# Binder design against a HicB family antitoxin

Target, a type II toxin-antitoxin system HicB family antitoxin from Gammaproteobacteria: MQIAYPVELTKSHRSVSIAFPDLPDASTKCAAGQEGDAAIALLVDGLEQCIKERSEIPRPSRRRGCPLVEPPVLVSAKVALYQAMQENGLSNVALAHELGTVEGTVRRMIDLRHRSHVDQVEAALALLGKRLIVTVRRT

Starting design, a 76-residue minibinder: QTEAEKFQKAFLEAMKNYNGSDVTVEYNLPGGFFREIPYSKEDFEELQRLYKEKGLSPEELLEAGDDIWDEALARQ

This is the structural model for those sequences.
């Protein structure tokens, strides 16, 4: 699954309101010109909350006229790992046993704030039958 | 460069490379945002036909592309 979510931007006076229709309680305001950084931060906050609650990551909808936002690449990989764990019914402890490591290592691998090594996340995904594919596009 | 001009550029490149398969038209927007518009081959062919037959401006092309996609979403 590609982790790219439609975002609603609404200008109001000297600010921009930002909302992700697919993520509950995902809205904020920022100063004009800051909406890119604010949108990414809000998206990561919403995804983090889903993981903390062990809830399903909402599927991105397709919305007419809405631009898309992606989280940073490492965050996307960690969300993919969390989703693969959910698909397999695995707790942090259970995955840690499969990897030959401790629960704290798995906890950090799905902590969107932790700066994990990507090869560690790739190895965990591979154990769960998933392969990351990196696409680079022109800006 | 306006969003309509960015869409037109992406559309024209997709049309140049078209091989009869489904096509995703995508382009970047300021601030790290982007658009990604998936068309079935039938819908992309319809957009090509409109463009070639009516000589659409960039703004008209974007609107037609959005309308075709909106109709595809409604068919879900």
């Amino acid at each position: 699954m590609q982790i790219a979510y439609p975002v609603e931007l609404t200008k109001s006076h000297r600010s921009v309101s930002i909302a992700f229709p697919d993520l509950p309680d995902a809205s904020t305001k920022c100063a004009a010109g800051q909406e890119g950084d604010a949108a990414i931060a809000l998206l990561v906050d919403g995804l983090e909350q889903c993981i903390k609650e062990r809830s399903e990551i909402p599927r991105p909808s397709r919305r007419r006229g809405c631009p898309l936002v992606e989280p940073p690449v490492l965050v996307s990989a960690k969300v993919a790992l969390y989703q693969a764990m959910q698909e397999n019914g695995l707790s942090n402890v259970a995955l840690a046993h499969e990897l030959g490591t401790v629960e704290g290592t798995v906890r950090r691998m799905i902590d969107l704030r932790h700066r994990s090594h990507v090869d560690q996340v790739e190895a965990a995904l591979a154990l769960l039958g998933k392969r990351l594919i990196v696409t680079v596009r022109r800006t | 460069q306006t969003e309509a001009e960015k869409f037109q550029k992406a559309f024209l490149e997709a049309m140049k490379n078209y091989n009869g398969s489904d096509v995703t038209v995508e382009y970047n927007l300021p601030g790290g945002f982007f658009r990604e518009i998936p068309y079935s081959k039938e819908d992309f062919e319809e957009l090509q036909r409109l463009y070639k037959e009516k000589g659409l401006s960039p703004e008209e092309l974007l609107e037609a592309g959005d309308d075709i996609w909106d109709e595809a979403l409604a068919r879900q």

The site combined a largely hydrophobic patch with several arginines. On the binder's second strand, Phe33 lay against target Val7, Leu9, Glu35, Gly36, Ala39, Pro67 and Val69, while Phe34 met target Leu68, Val69, Glu70 and Arg137. The binder's first strand reached target Arg137 and Arg138, and its third helix faced target Arg62 and Arg64.

Nothing here was made or measured; all structures and binding effects were computed. The starting design served as the first lead.

## Round 1: Phe33 to Pro, Phe34 to Ser

Put simply, these replacements were predicted to make the binder hold the target far less tightly. Both rings had covered the hydrophobic patch, and binder Phe34 had formed a backbone hydrogen bond with target Leu68. No reliable pose remained, plausibly because serine offers little nonpolar surface and proline disrupts strands.

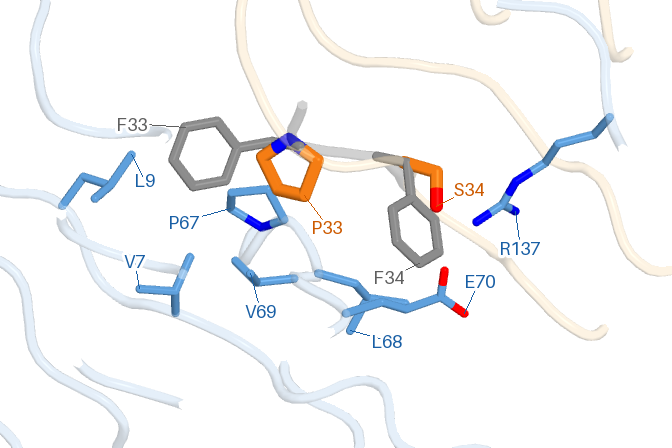
Phe33 to Pro and Phe34 to Ser, overlaid on the earlier pose near target Val7, Leu9 and Leu68, with old side chains gray, new ones orange and target residues blue. The close-ups each come from a single predicted structure, whose polar contacts are dashed; the text counts only contacts that most of the models share.

## Round 2: Phe34 to Met

This replacement underperformed the current lead in predicted binding, and its placement became uncertain. Methionine is hydrophobic but flexible, so the surface around target Leu68 and Val69 probably favored a flat, rigid ring.

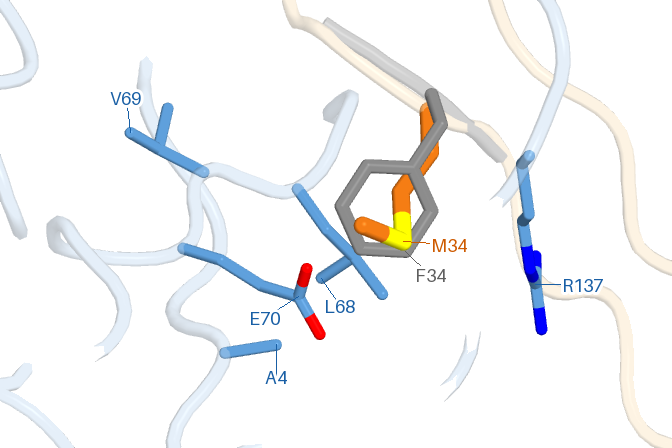
Phe34 to Met, with target Leu68, Val69, Glu70 and Arg137.

## Round 3: Phe33 to Ile, Pro38 to Tyr

The variant's computed affinity came out behind the current lead's, and it had no dependable pose. Binder Pro38 had made no stable contact, so suspicion fell on the shorter, branched isoleucine, which might not fill Phe33's space. The pairing left that unproven.

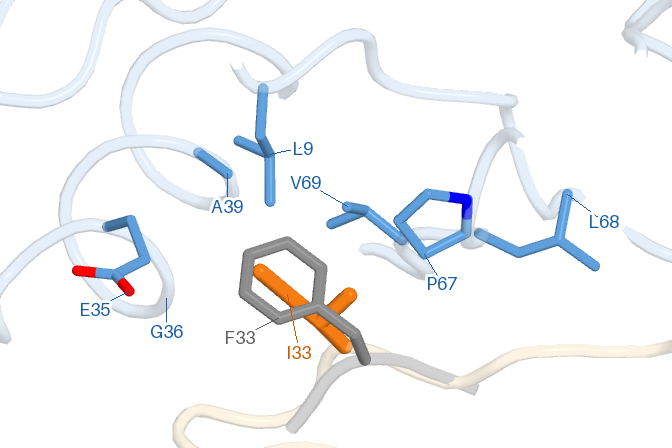
Phe33 to Ile, with target Leu9, Ala39, Pro67 and Val69.

## Round 4: Lys9 to Arg, Glu36 to Asp

Introducing these replacements left predicted binding about steady. On the binder's first helix, Lys9 had sat near the like-charged target Arg138, whereas arginine made no lasting contact. Binder Glu36 had only grazed the target, while aspartate touched target Leu68 and formed a salt bridge with Arg137. The better-looking electrostatics brought no clear gain, and neither change was kept.

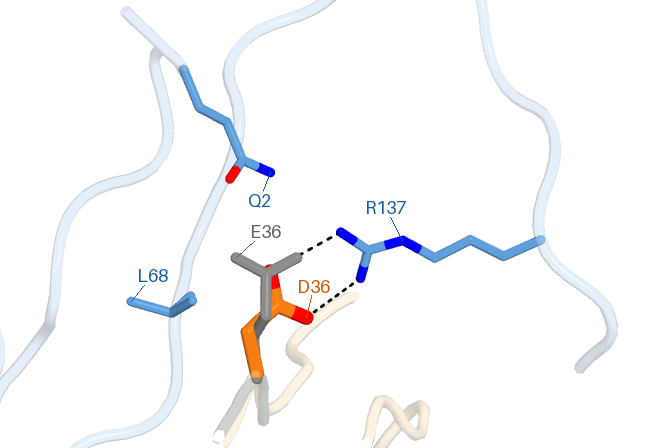
Glu36 to Asp, with target Gln2, Leu68 and Arg137.

## Round 5: Phe34 to Thr, Trp69 to Tyr

Under these replacements, modelled affinity moved sharply downward, and the binder could not be placed reliably. Threonine removed the ring beside target Leu68, while tyrosine shrank the third-helix ring that had rested on target Arg62. Round 2 made the first change a likely contributor, but their shares were unresolved.

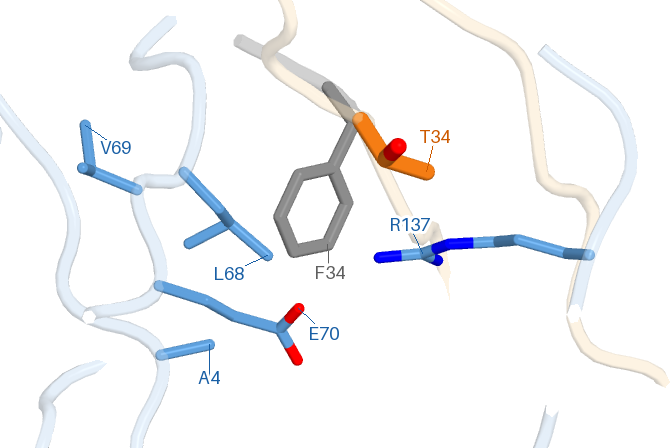
Phe34 to Thr, overlaid on the earlier pose near target Leu68, Val69 and Glu70.

## Round 6: Phe33 to Asn

This single replacement was predicted to make the binder stick far more weakly, and it left no credible pose. A small polar amide was presumably a poor substitute for a ring among target Val7, Leu9, Pro67 and Val69, where burial would cost it hydrogen bonds to water.

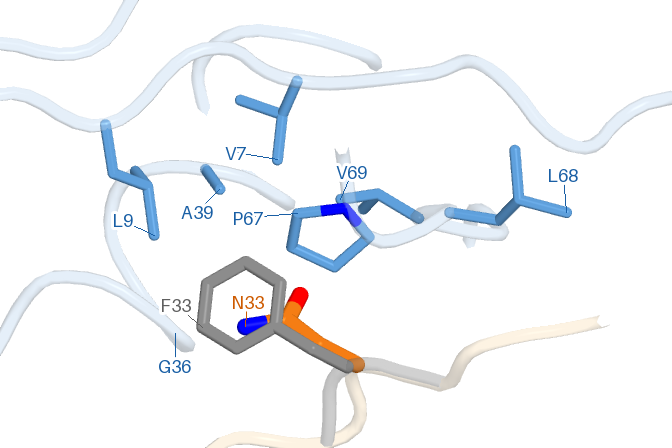
Phe33 to Asn, with target Val7, Leu9, Pro67 and Val69.

## Round 7: Arg35 to Val

This replacement roughly matched the current lead in predicted binding and was not kept. On the binder's second strand, Arg35 had only brushed target Gly65, Cys66 and Pro67, and valine made no consistent contact. Those light touches apparently contributed little at this stage.

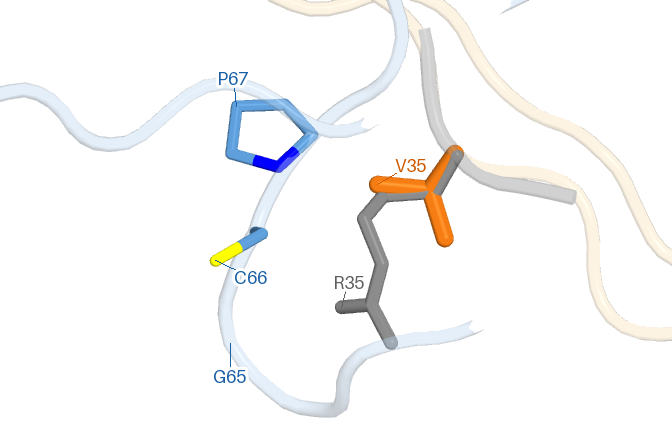
Arg35 to Val, with target Gly65, Cys66 and Pro67.

## Round 8: Phe33 to Tyr, Phe34 to Trp

Computed affinity came out far behind the current lead's, with no trustworthy pose. Aromatic character alone was evidently insufficient. Tyrosine's hydroxyl or tryptophan's bulk may have spoiled the fit to the target's hydrophobic patch.

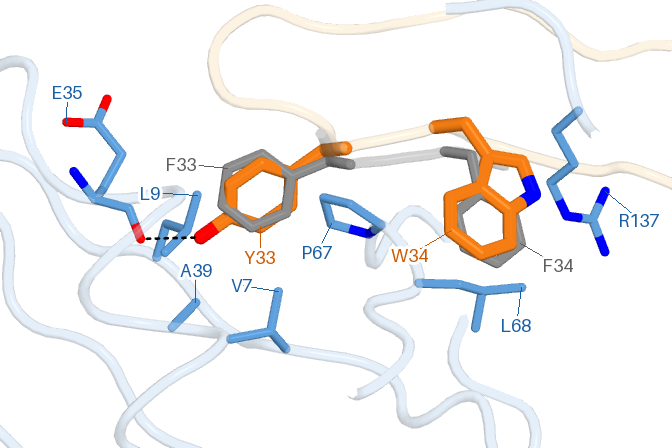
Phe33 to Tyr and Phe34 to Trp, with target Val7, Leu9, Pro67 and Leu68.

## Round 9: Glu26 to Tyr

Introducing this replacement gave tighter predicted binding, and the variant became the current lead. On the binder's first strand, a salt bridge to target Arg137 gave way to packing against it. Exposed salt bridges compete with water, so covering the arginine may have been worth more.

Binder Phe34 lost its own contact with that arginine. Binder Arg35 settled against target Gly65, and binder Asp66 gained a backbone hydrogen bond with target Arg64.

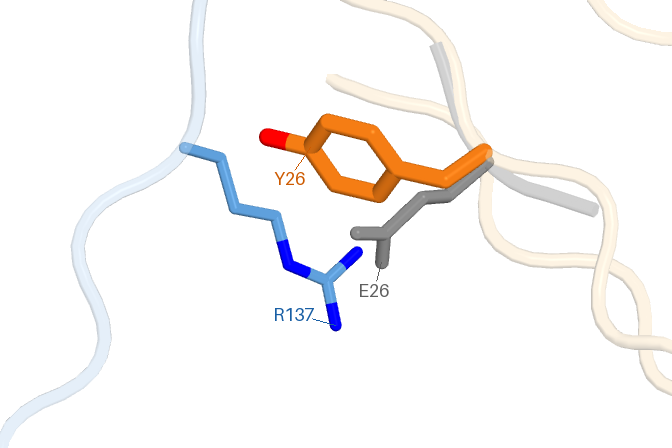
Glu26 to Tyr, with target Arg137.

## Round 10: Phe33 to Tyr, Glu63 to Leu

Under this pair, predicted affinity fell steeply and the pose became unreliable. Binder Glu63, on the third helix, had hardly touched target Arg64, though its charge may have helped. Tyr33 was shared with round 8, suggesting without proving that the hydrophobic patch tolerated a hydroxyl poorly.

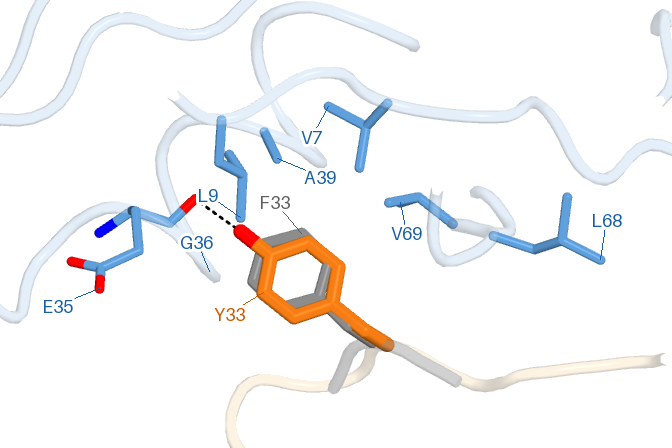
Phe33 to Tyr, with target Val7, Leu9, Ala39 and Val69.

## Round 11: Val25 to Ile, Pro38 to Val

Together, these replacements were predicted to tighten the binder's hold, and both entered the current lead. The contacts did not explain it: neither new residue consistently touched the target. Binder Pro38's contact with target Arg62, present in the previous lead, disappeared, as did binder Asp66's backbone hydrogen bond. Both new residues suit strands and may have steadied the fold, but neither was tried alone.

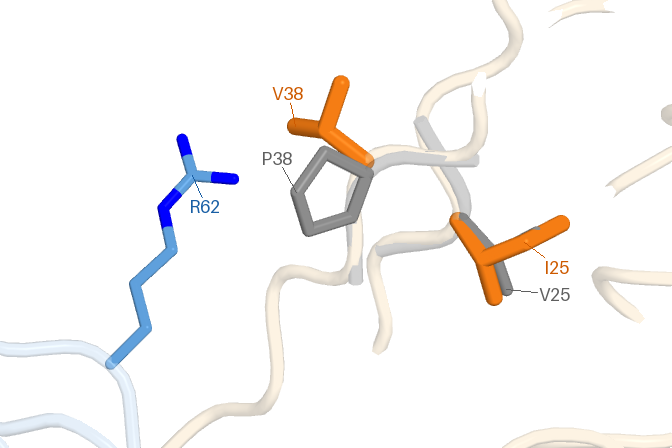
Pro38 to Val and Val25 to Ile, with target Arg62.

## Round 12: Tyr26 to Leu

This replacement stood about level with the current lead in modelled binding, and tyrosine stayed. Leucine also lay against target Arg137, suggesting that nonpolar bulk mattered more than a ring or hydroxyl.

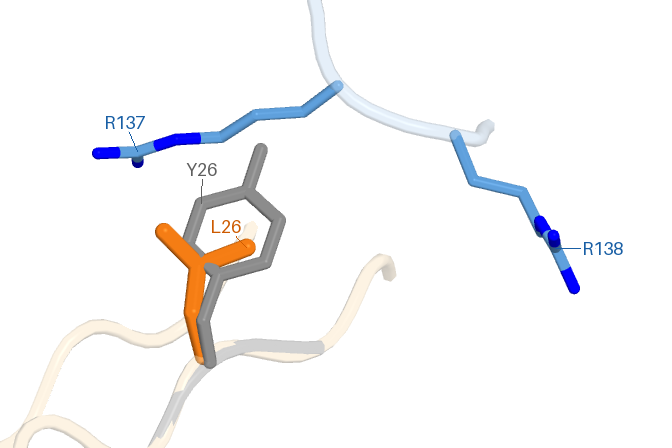
Tyr26 to Leu, with target Arg137 and Arg138.

## Round 13: Val38 to Thr, Glu63 to Pro

The variant's predicted affinity came out behind the current lead's. Binder position 38 still had no stable contact, and position 63 still skimmed target Arg64. Elsewhere, binder Ile68 and Trp69 reached target Leu9, and binder Asp66 left target Arg64. Binder Arg35 traded packing on target Gly65 and Pro67 for a hydrogen bond to the Gly65 backbone. Proline may have distorted the third helix, though threonine's part was not separated.

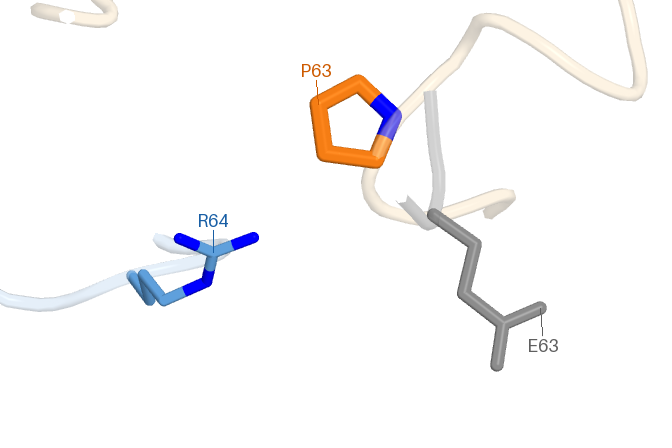
Glu63 to Pro, with target Arg64.

## Round 14: Asn28 to Tyr

Introducing this replacement left computed binding essentially unchanged, so it was not kept. On the binder's first strand, a hydrogen bond to the target Arg138 backbone was exchanged for packing against Arg138 and Thr139. Binder Asp70 gained a salt bridge with target Arg64, while binder Arg35 and Asp66 lost some packing. Gains and losses seemed to cancel.

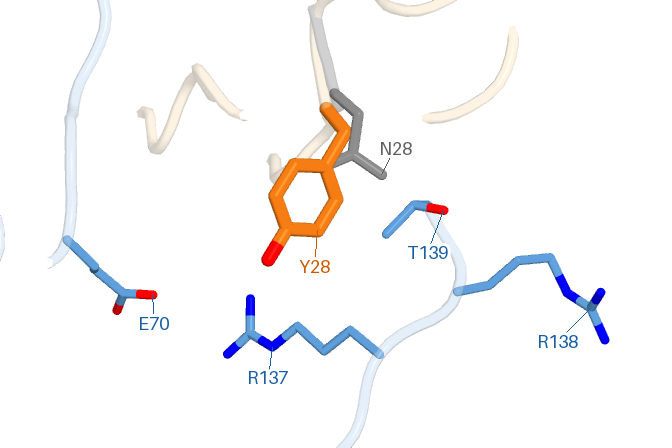
Asn28 to Tyr, with target Arg137, Arg138 and Thr139.

## Round 15: Asp66 to Val

Under this replacement, predicted affinity moved downward. On the binder's third helix, aspartate had rested against target Arg64, but valine made no sustained contact. Binder Asn28 also lost its hydrogen bond, and binder Arg35 left target Gly65 and Pro67. Valine lacks a charge to complement arginine and suits helices poorly, either of which could have contributed.

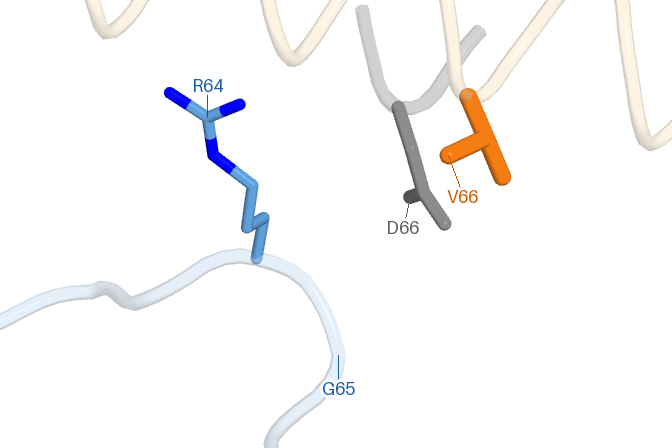
Asp66 to Val, with target Arg64 and Gly65.

## Round 16: Tyr26 to Pro

Put simply, this replacement was predicted to loosen binding greatly. Proline lost the contact with target Arg137 and, lacking a backbone NH, probably disturbed the first strand. Binder Arg35, Asp66 and Trp69 also lost packing, which new contacts from binder Phe34 to target Ala4 and binder Asp70 to target Arg64 did not offset.

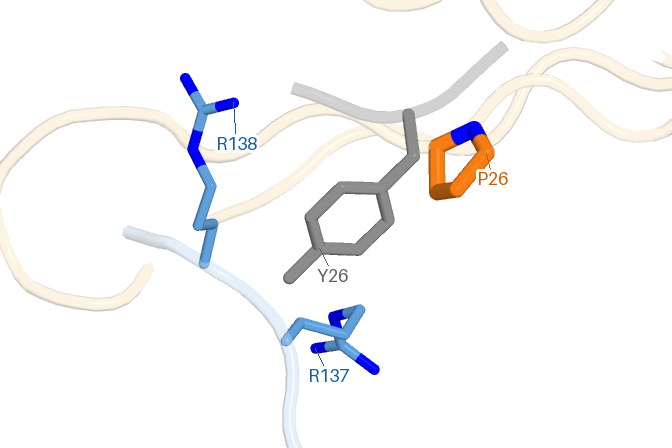
Tyr26 to Pro, with target Arg137 and Arg138.

## Round 17: Asp66 to Glu

This replacement outperformed the current lead in predicted binding and was kept. Glutamate preserved the negative charge and the packing against target Arg64, and added a hydrogen bond to the target Gly65 backbone, probably through its longer reach. Binder Arg35 also gained contact with target Cys66.

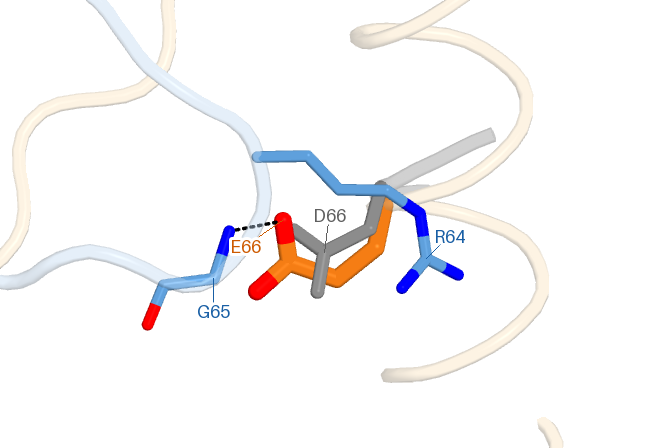
Asp66 to Glu, with target Arg64 and Gly65.

## The final design and what the target favors

The best design carried Val25 to Ile, Glu26 to Tyr, Pro38 to Val and Asp66 to Glu. It had a confidently modelled interface and was predicted to bind far better than the start.

Final sequence: QTEAEKFQKAFLEAMKNYNGSDVTIYYNLPGGFFREIVYSKEDFEELQRLYKEKGLSPEELLEAGEDIWDEALARQ

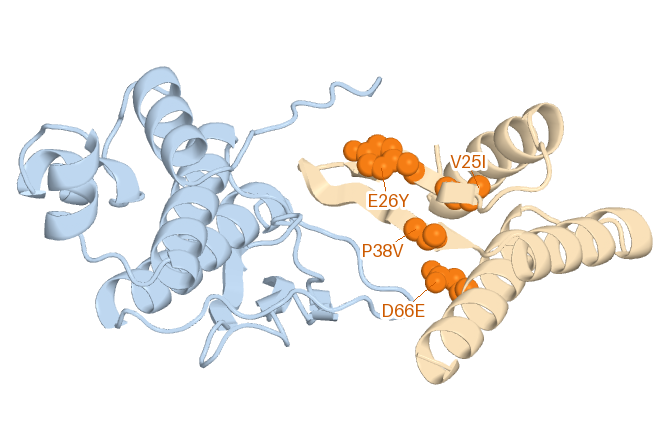
The final complex, with the target pale blue, the binder pale orange and side chains differing from the start as orange spheres.

The predictions favor phenylalanine at binder positions 33 and 34, covering the hydrophobic patch and pairing with the backbone of target Leu68. Every variant that altered either lost its reliable pose. They also favor a sizable, largely nonpolar side chain at binder position 26, tyrosine or leucine, against target Arg137, and glutamate at binder position 66 beside target Arg64 and Gly65. Binder Ile25 and Val38 are supported only as a pair.

In the final model, binder Glu63 and Asp67 formed salt bridges with target Arg64, while binder Trp69 and Leu73 covered target Arg62, though none was varied alone. Binder position 28 accepted asparagine or tyrosine, and position 35 tolerated valine before its contacts grew.

The predictions argue against disturbing the two phenylalanines, placing valine at binder position 66, or putting proline at position 26 and possibly 63. An extra salt bridge did not by itself signal a better design.